# Binder edits against a surface-adhesin protein E-like domain

The target is a surface-adhesin protein E-like domain-containing protein from Gemmatimonadota.

Target sequence: MRAHHLLALLPLLAGASASAQTKGKSTAQPRWLEIGKTVVGNPVYLDRRTMTTKGGIITATLRVAFVKPVRTARGELTSSRTIIMVDCAKRELAVKENWYYHDEKANRVYEHKVVGQPGFAKAFEGSMQGVAVAHLCAR

Starting minibinder: MKLSKEEIKEIFKEYIEYAKKMGAEVKLSEEEFENIAYELAENGEPKNFDFEKFGGGGGLLETLYILVKKAVKKQ

This is the structural model for those sequences.
Amino acid sequence: MRAHHLLALLPLLAGASASAQTKGKSTAQPRWLEIGKTVVGNPVYLDRRTMTTKGGIITATLRVAFVKPVRTARGELTSSRTIIMVDCAKRELAVKENWYYHDEKANRVYEHKVVGQPGFAKAFEGSMQGVAVAHLCAR
Amino acid sequence: MKLSKEEIKEIFKEYIEYAKKMGAEVKLSEEEFENIAYELAENGEPKNFDFEKFGGGGGLLETLYILVKKAVKKQ
């Protein structure tokens, strides 16, 4: 008796060909990468799309979300954006430009300031500046 | 955990100098600064925050908190 009539129970499951094309195609990364939180819990984000380095100085844009809205006489602030310069050799940071927002998504700006003569200073650990230096200058 | 008036003056001086380098002008009186420093030391946040007197710096308030806590720890 030959075994040819036995148990041809090989179900042809349609093999899911791994059709994932995972290499070489970058998905657009979120513009804002969370790089840490301040000592009061405000998340700090880095704009990965505009960061440049020239002459050992990193220029980047930060965004901070305020977990508690900041009250002012002219309304509440919910976030900020800051253009910074970082000298990693000295671990110092300077501010070029800053925005504070009532509502960033609606582009409701409370204040926009351009710093005429940016000054480099050592950043304090746990501040927005300290979070940025720690991330950008990762030893 | 109480800061001395001398410690508060040193924190205020350091804060003002840092703020100027960050492009901000601090408009707090020494008395206003002292009250905020005590509120930060006790509660972790101020009860009355005048953003414009801090030179328009949310990141500067966190810097002040760090300076206050550092001074309290040294006692």

All structures and effects described here are computational predictions, evaluated at the binding interface rather than measured.

Round 1. Consider G23A and I66V. Relative to the parent sequence, here the starting design, predicted affinity is lowered. Binder Ile66, in helix 3, rests against target Val39, Phe124, Gly126 and Ser127; the shorter valine keeps only the last two. Loop residue Ala23 adds contact with target Val115, but that may not offset the lost hydrophobic packing.

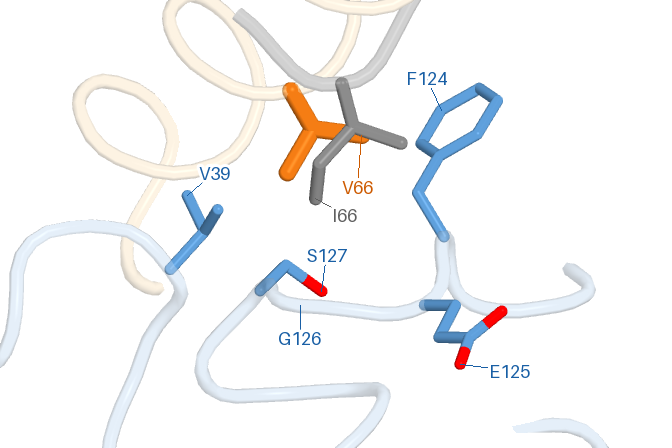
I66V near target Val39 and Phe124, with the old side chain gray, the new one orange and target residues blue. Each close-up shows one of several predicted models, with close polar atoms joined by dashes; only those that persist from model to model count as bonds in the text.

Round 2. After F49W and G55Y, both in the binder's long loop, predicted affinity is about the same, and the parent stays. Trp49 gives up the phenylalanine's packing on target Val70. Tyr55 loses the glycine's backbone hydrogen bond to target Lys113 and only grazes Tyr100. Binder Gly23 now bonds to that lysine, perhaps compensating.

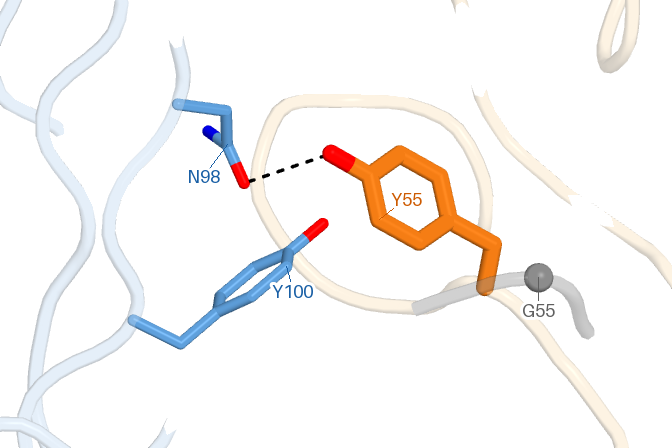
G55Y beside target Asn98 and Tyr100.

Round 3. Once E14M and Y18I are in helix 1, affinity is expected to be lower. Binder Glu14 and Tyr18 both lie against target Phe124, with the tyrosine also reaching Ala121. Met14 finds no lasting partner and Ile18 keeps only Phe124, so thinner coverage of this patch is a plausible cause.

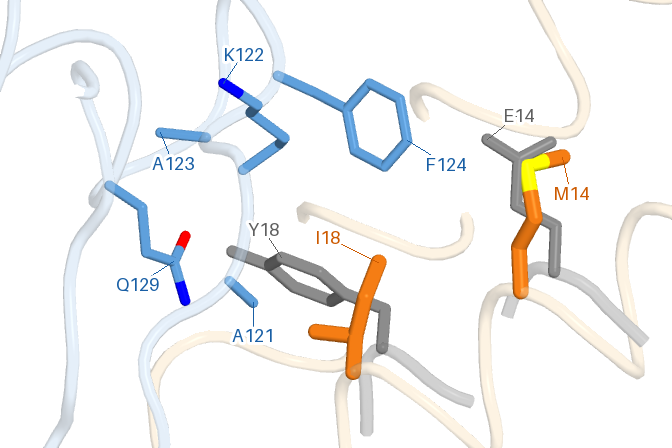
E14M and Y18I near target Ala121 and Phe124.

Round 4. Consider F51L and T63D. Against the parent sequence, modelled affinity falls. Binder Phe51, in the long loop, spans target Val70, Thr72, Leu77, Tyr100 and Tyr110, whereas leucine reaches only the tyrosines. In helix 3, Asp63 still meets target Phe124 but puts a charge against a nonpolar ring. Either edit could be responsible.

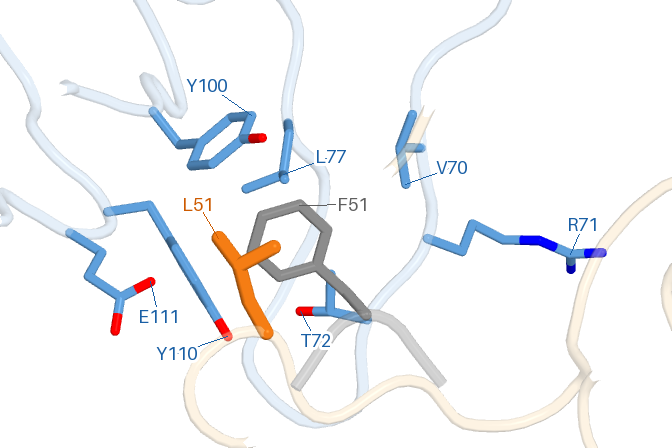
F51L among target Val70, Leu77, Tyr100 and Tyr110.

Round 5. After the loop edits A24V and E45K, computed affinity is essentially unchanged, and neither is kept. Binder Ala24 hardly meets the target, and valine makes no stable contact. Reversing the charge at 45 removes a salt bridge to target Lys68, and the bridge from binder Glu52 to target Arg74 also disappears. Neither bridge seems essential here.

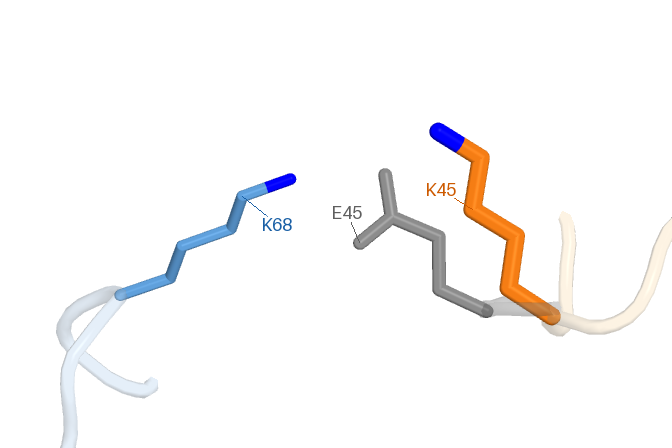
E45K beside target Lys68.

Round 6. With F51P and Y65I in the sequence, affinity is predicted to be much higher, and both edits enter the parent sequence. Binder Pro51 keeps only target Tyr100 and Tyr110, as leucine did, so its contacts do not explain the gain; proline may instead stiffen a glycine-rich loop. In helix 3, Ile65 meets target Val40 where tyrosine met Val39. Binder Met22 also gains packing on target Ala94 and Ala121 and takes over a backbone bond to Gly119. Neither edit can be credited alone.

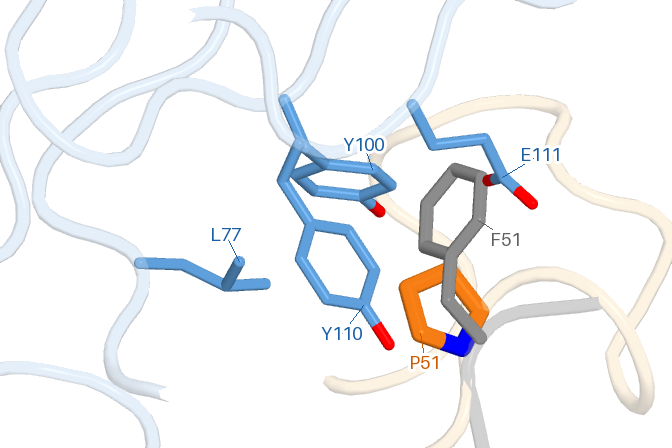
F51P near target Tyr100 and Tyr110, with the old binder overlaid on the new pose.

Round 7. Consider P51W and G56Y. Relative to the new parent, predicted affinity is lowered. Binder Trp51 leaves target Tyr100 and Tyr110 for Val70, while Tyr56, replacing a glycine with little contact, takes over those tyrosines and reaches Leu77. Binder Met22 loses its recent gains, suggesting that the two large rings shift how the binder sits.

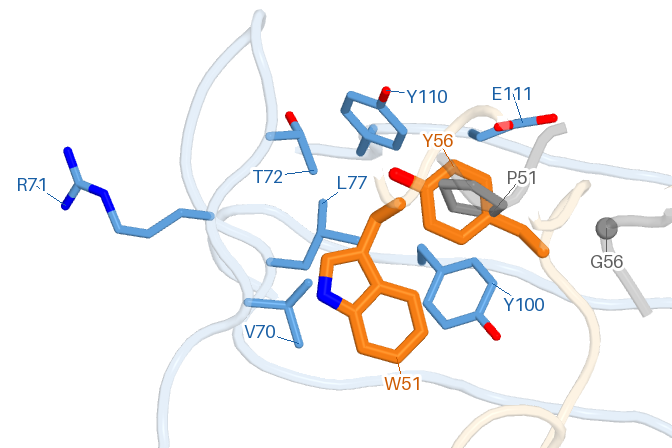
P51W and G56Y near target Val70, Leu77, Tyr100 and Tyr110.

Round 8. After N48D, F49Q and L61F, modelled affinity is lower. Binder positions 48 and 61 contribute little contact before or after. Gln49 preserves the phenylalanine's packing on target Val70 and backbone bond to Arg71, though a polar amide may suit valine less well. Contacts elsewhere are both gained and lost, leaving the cause unclear.

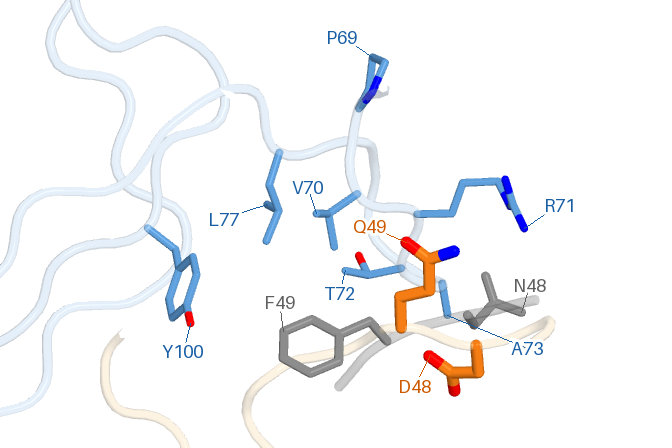
N48D and F49Q near target Val70, Arg71 and Thr72.

Round 9. Once G57S and E62L are in place, affinity is expected to be far lower, and the complex can no longer be modelled with confidence. In the parent, loop residue Gly57 only brushes the target, while Glu62, in helix 3, lies against target Thr38 and hydrogen-bonds to Asn42. Leucine cannot supply that side-chain bond, a possible cause that cannot be separated from the serine's effect.

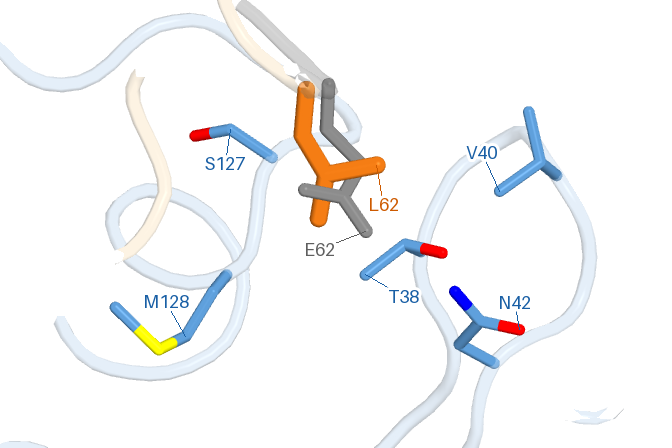
E62L with target Thr38, Val40 and Asn42.

Round 10. Consider G57M and G58E. Compared with the parent sequence, predicted affinity is raised, and both are carried forward. Binder Met57 adds hydrophobic packing on target Val95 and Val115. Where Gly58 offered just a backbone bond to target Gln129, glutamate lies against Val64, Phe66, Ser80, Tyr100 and Met128 and hydrogen-bonds to Ser80. Its backbone now bonds to target Asn98 and Tyr100 too. The side chain appears to fill a largely nonpolar pocket while finding a polar partner.

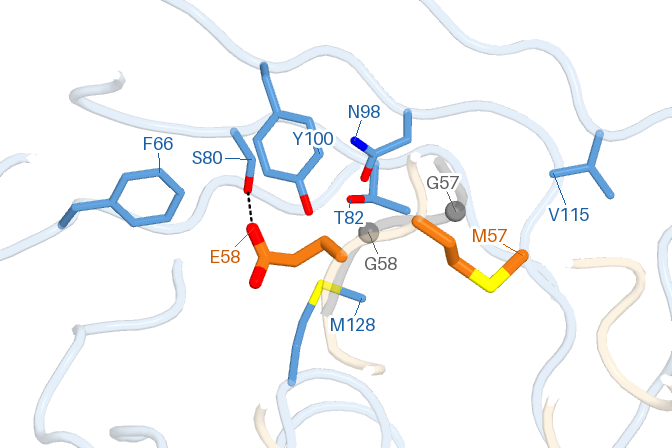
G57M and G58E among target Phe66, Ser80, Tyr100, Val115 and Met128.

Round 11. After G55W and E58W, computed affinity is far lower. Binder Trp55 gains packing on target Lys113 and Val115, which glycine lacked. Trp58, however, leaves the glutamate's pocket for target Val95, Asn98 and Val115, losing the Ser80 bond and two of its backbone bonds. The indole is probably too bulky for that pocket.

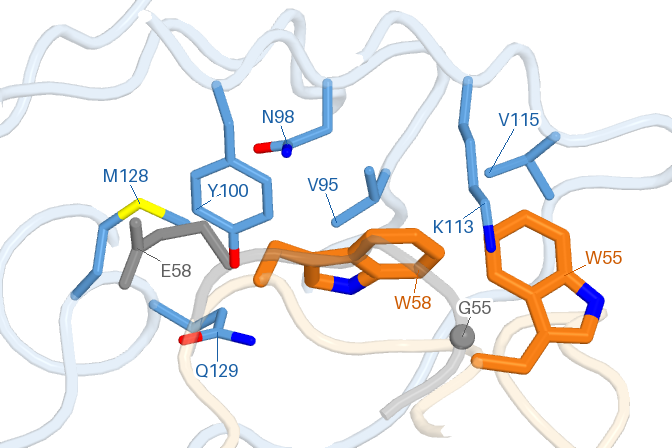
G55W and E58W near target Val95, Asn98, Lys113 and Val115.

Round 12. With G56L and T63V in the sequence, affinity is predicted to be about unchanged, so the parent stands. Binder Leu56 adds packing on target Tyr100, Tyr110 and Glu111, but exchanges the glycine's backbone bond to Asn98 for one to Lys113. Val63 meets target Phe124 as threonine did. Binder Pro51 loses target Tyr100, so gains and losses may cancel.

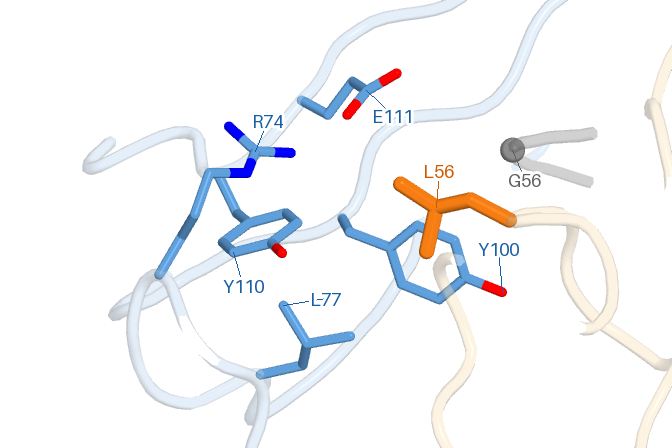
G56L beside target Tyr100, Tyr110 and Glu111.

Round 13. Consider F12R, Y15L and G56L. Relative to the parent, modelled affinity rises, and all three are kept. This time binder Leu56 packs against target Tyr100 and Glu111 while retaining the backbone bond to Asn98. Positions 12 and 15, in helix 1, have no lasting target contact before or after. Since G56L brought no predicted gain alongside T63V, they may help indirectly, through the binder's own fold.

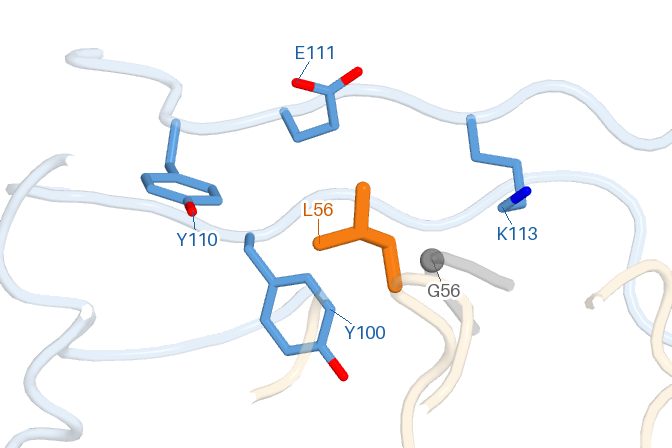
G56L near target Tyr100, Glu111 and Lys113.

Round 14. After F49Y, E52D and G55F, predicted affinity is lower. Binder Tyr49 largely loses the phenylalanine's hold on target Val70. The shorter Asp52 keeps a hydrogen bond to target Tyr110 but not the Arg74 salt bridge. Phe55 trades a backbone bond to target Lys113 for packing on Phe66, Val70 and Tyr100. It may displace its loop neighbors, as binder Pro51 and Leu56 both lose contacts.

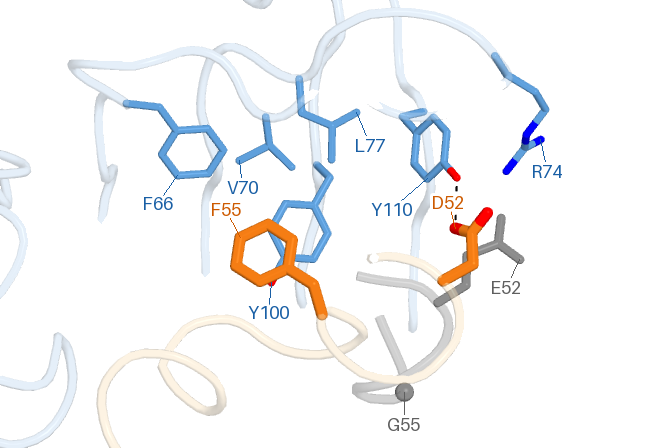
E52D and G55F near target Phe66, Arg74, Tyr100 and Tyr110, with the old binder overlaid on the new pose.

Round 15. Once E58D and I65R are introduced, affinity is expected to be much lower. Binder Asp58 still bonds to target Ser80 but loses Val64 and the backbone bond to Tyr100, suggesting that charge without glutamate's reach is insufficient. Binder Ile65 rests on target Val39 in this parent, whereas the charged arginine only skims Val40. Both edits may contribute.

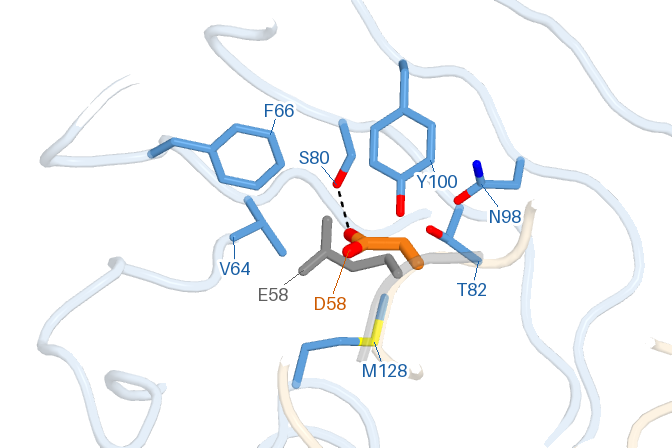
E58D among target Val64, Ser80, Tyr100 and Met128.

Round 16. Consider Y18M and K21P. Against the parent sequence, computed affinity is lowered. Binder Tyr18 and Lys21 both touch target Ala121, and neither replacement does. Met18 still meets target Phe124 and adds Gln129, while Pro21 keeps the backbone bond to Gly119. Proline may strain helix 1, and the binder's long loop also loses packing.

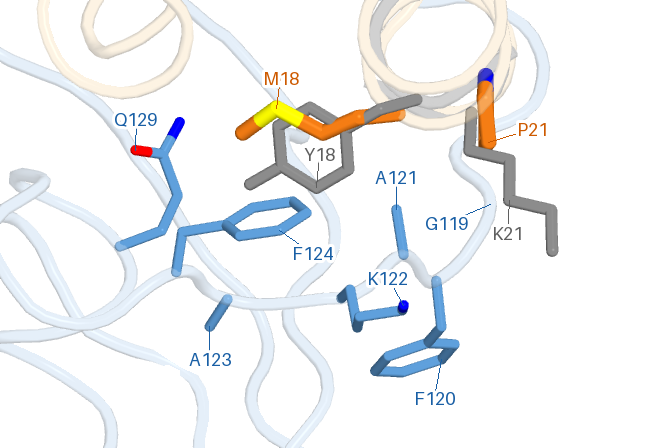
Y18M and K21P near target Gly119, Ala121 and Phe124.

Round 17. After I65G and I66V, predicted affinity is lower. Binder Gly65 has no side chain to cover target Val39 and may destabilize helix 3. Val66 keeps target Phe124 but loses Gly126 and Ser127. As in round 1, valine covers less surface than isoleucine.

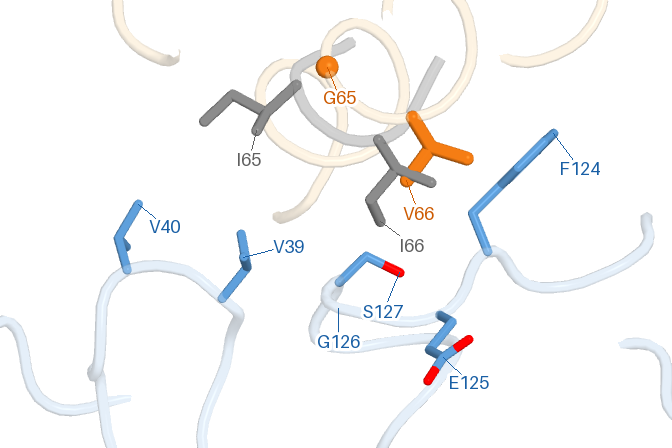
I65G and I66V near target Val39, Phe124, Gly126 and Ser127.

The best design overall comes from round 13 and carries F12R, Y15L, F51P, G56L, G57M, G58E and Y65I. Its interface is modelled with confidence, and its predicted affinity is far above that of the start.

Final sequence: MKLSKEEIKEIRKELIEYAKKMGAEVKLSEEEFENIAYELAENGEPKNFDPEKFGLMEGLLETLIILVKKAVKKQ

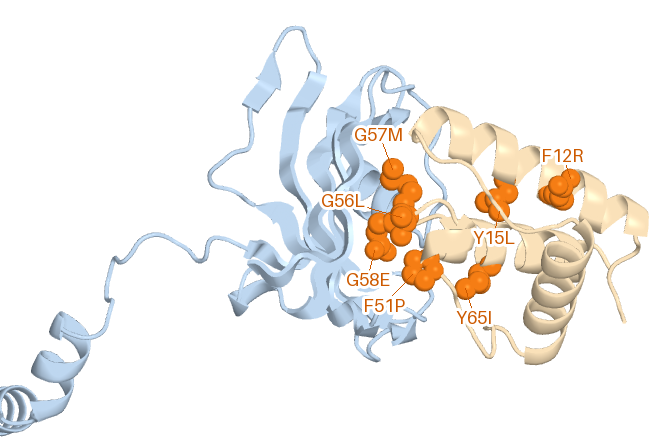
The final complex, with the target pale blue, the binder pale orange and side chains that differ from the start as orange spheres.

The predictions favor a binder loop anchored by Glu58, long enough to reach target Val64 and Met128 while hydrogen-bonding to Ser80. Beside it, they favor flexible hydrophobic side chains: Met57 on target Val95 and Leu56 on Tyr100, with backbone bonds to Asn98 and Tyr100 intact. Compact Pro51 and aromatic Phe49 cover target Val70. On the helices, binder Tyr18, Thr63, Ile66 and Leu67 surround target Phe124, Ile65 covers Val39, and position 62 is best left as glutamate.

Because edits always came in groups, these individual preferences remain inferences. The predictions argue against aspartate or tryptophan at binder position 58, shortening Ile66, replacing Tyr18 with an aliphatic residue, and glycine or arginine at 65. New aromatic rings at 49, 51, 55 or 56 never accompany a predicted gain, even when they add contacts.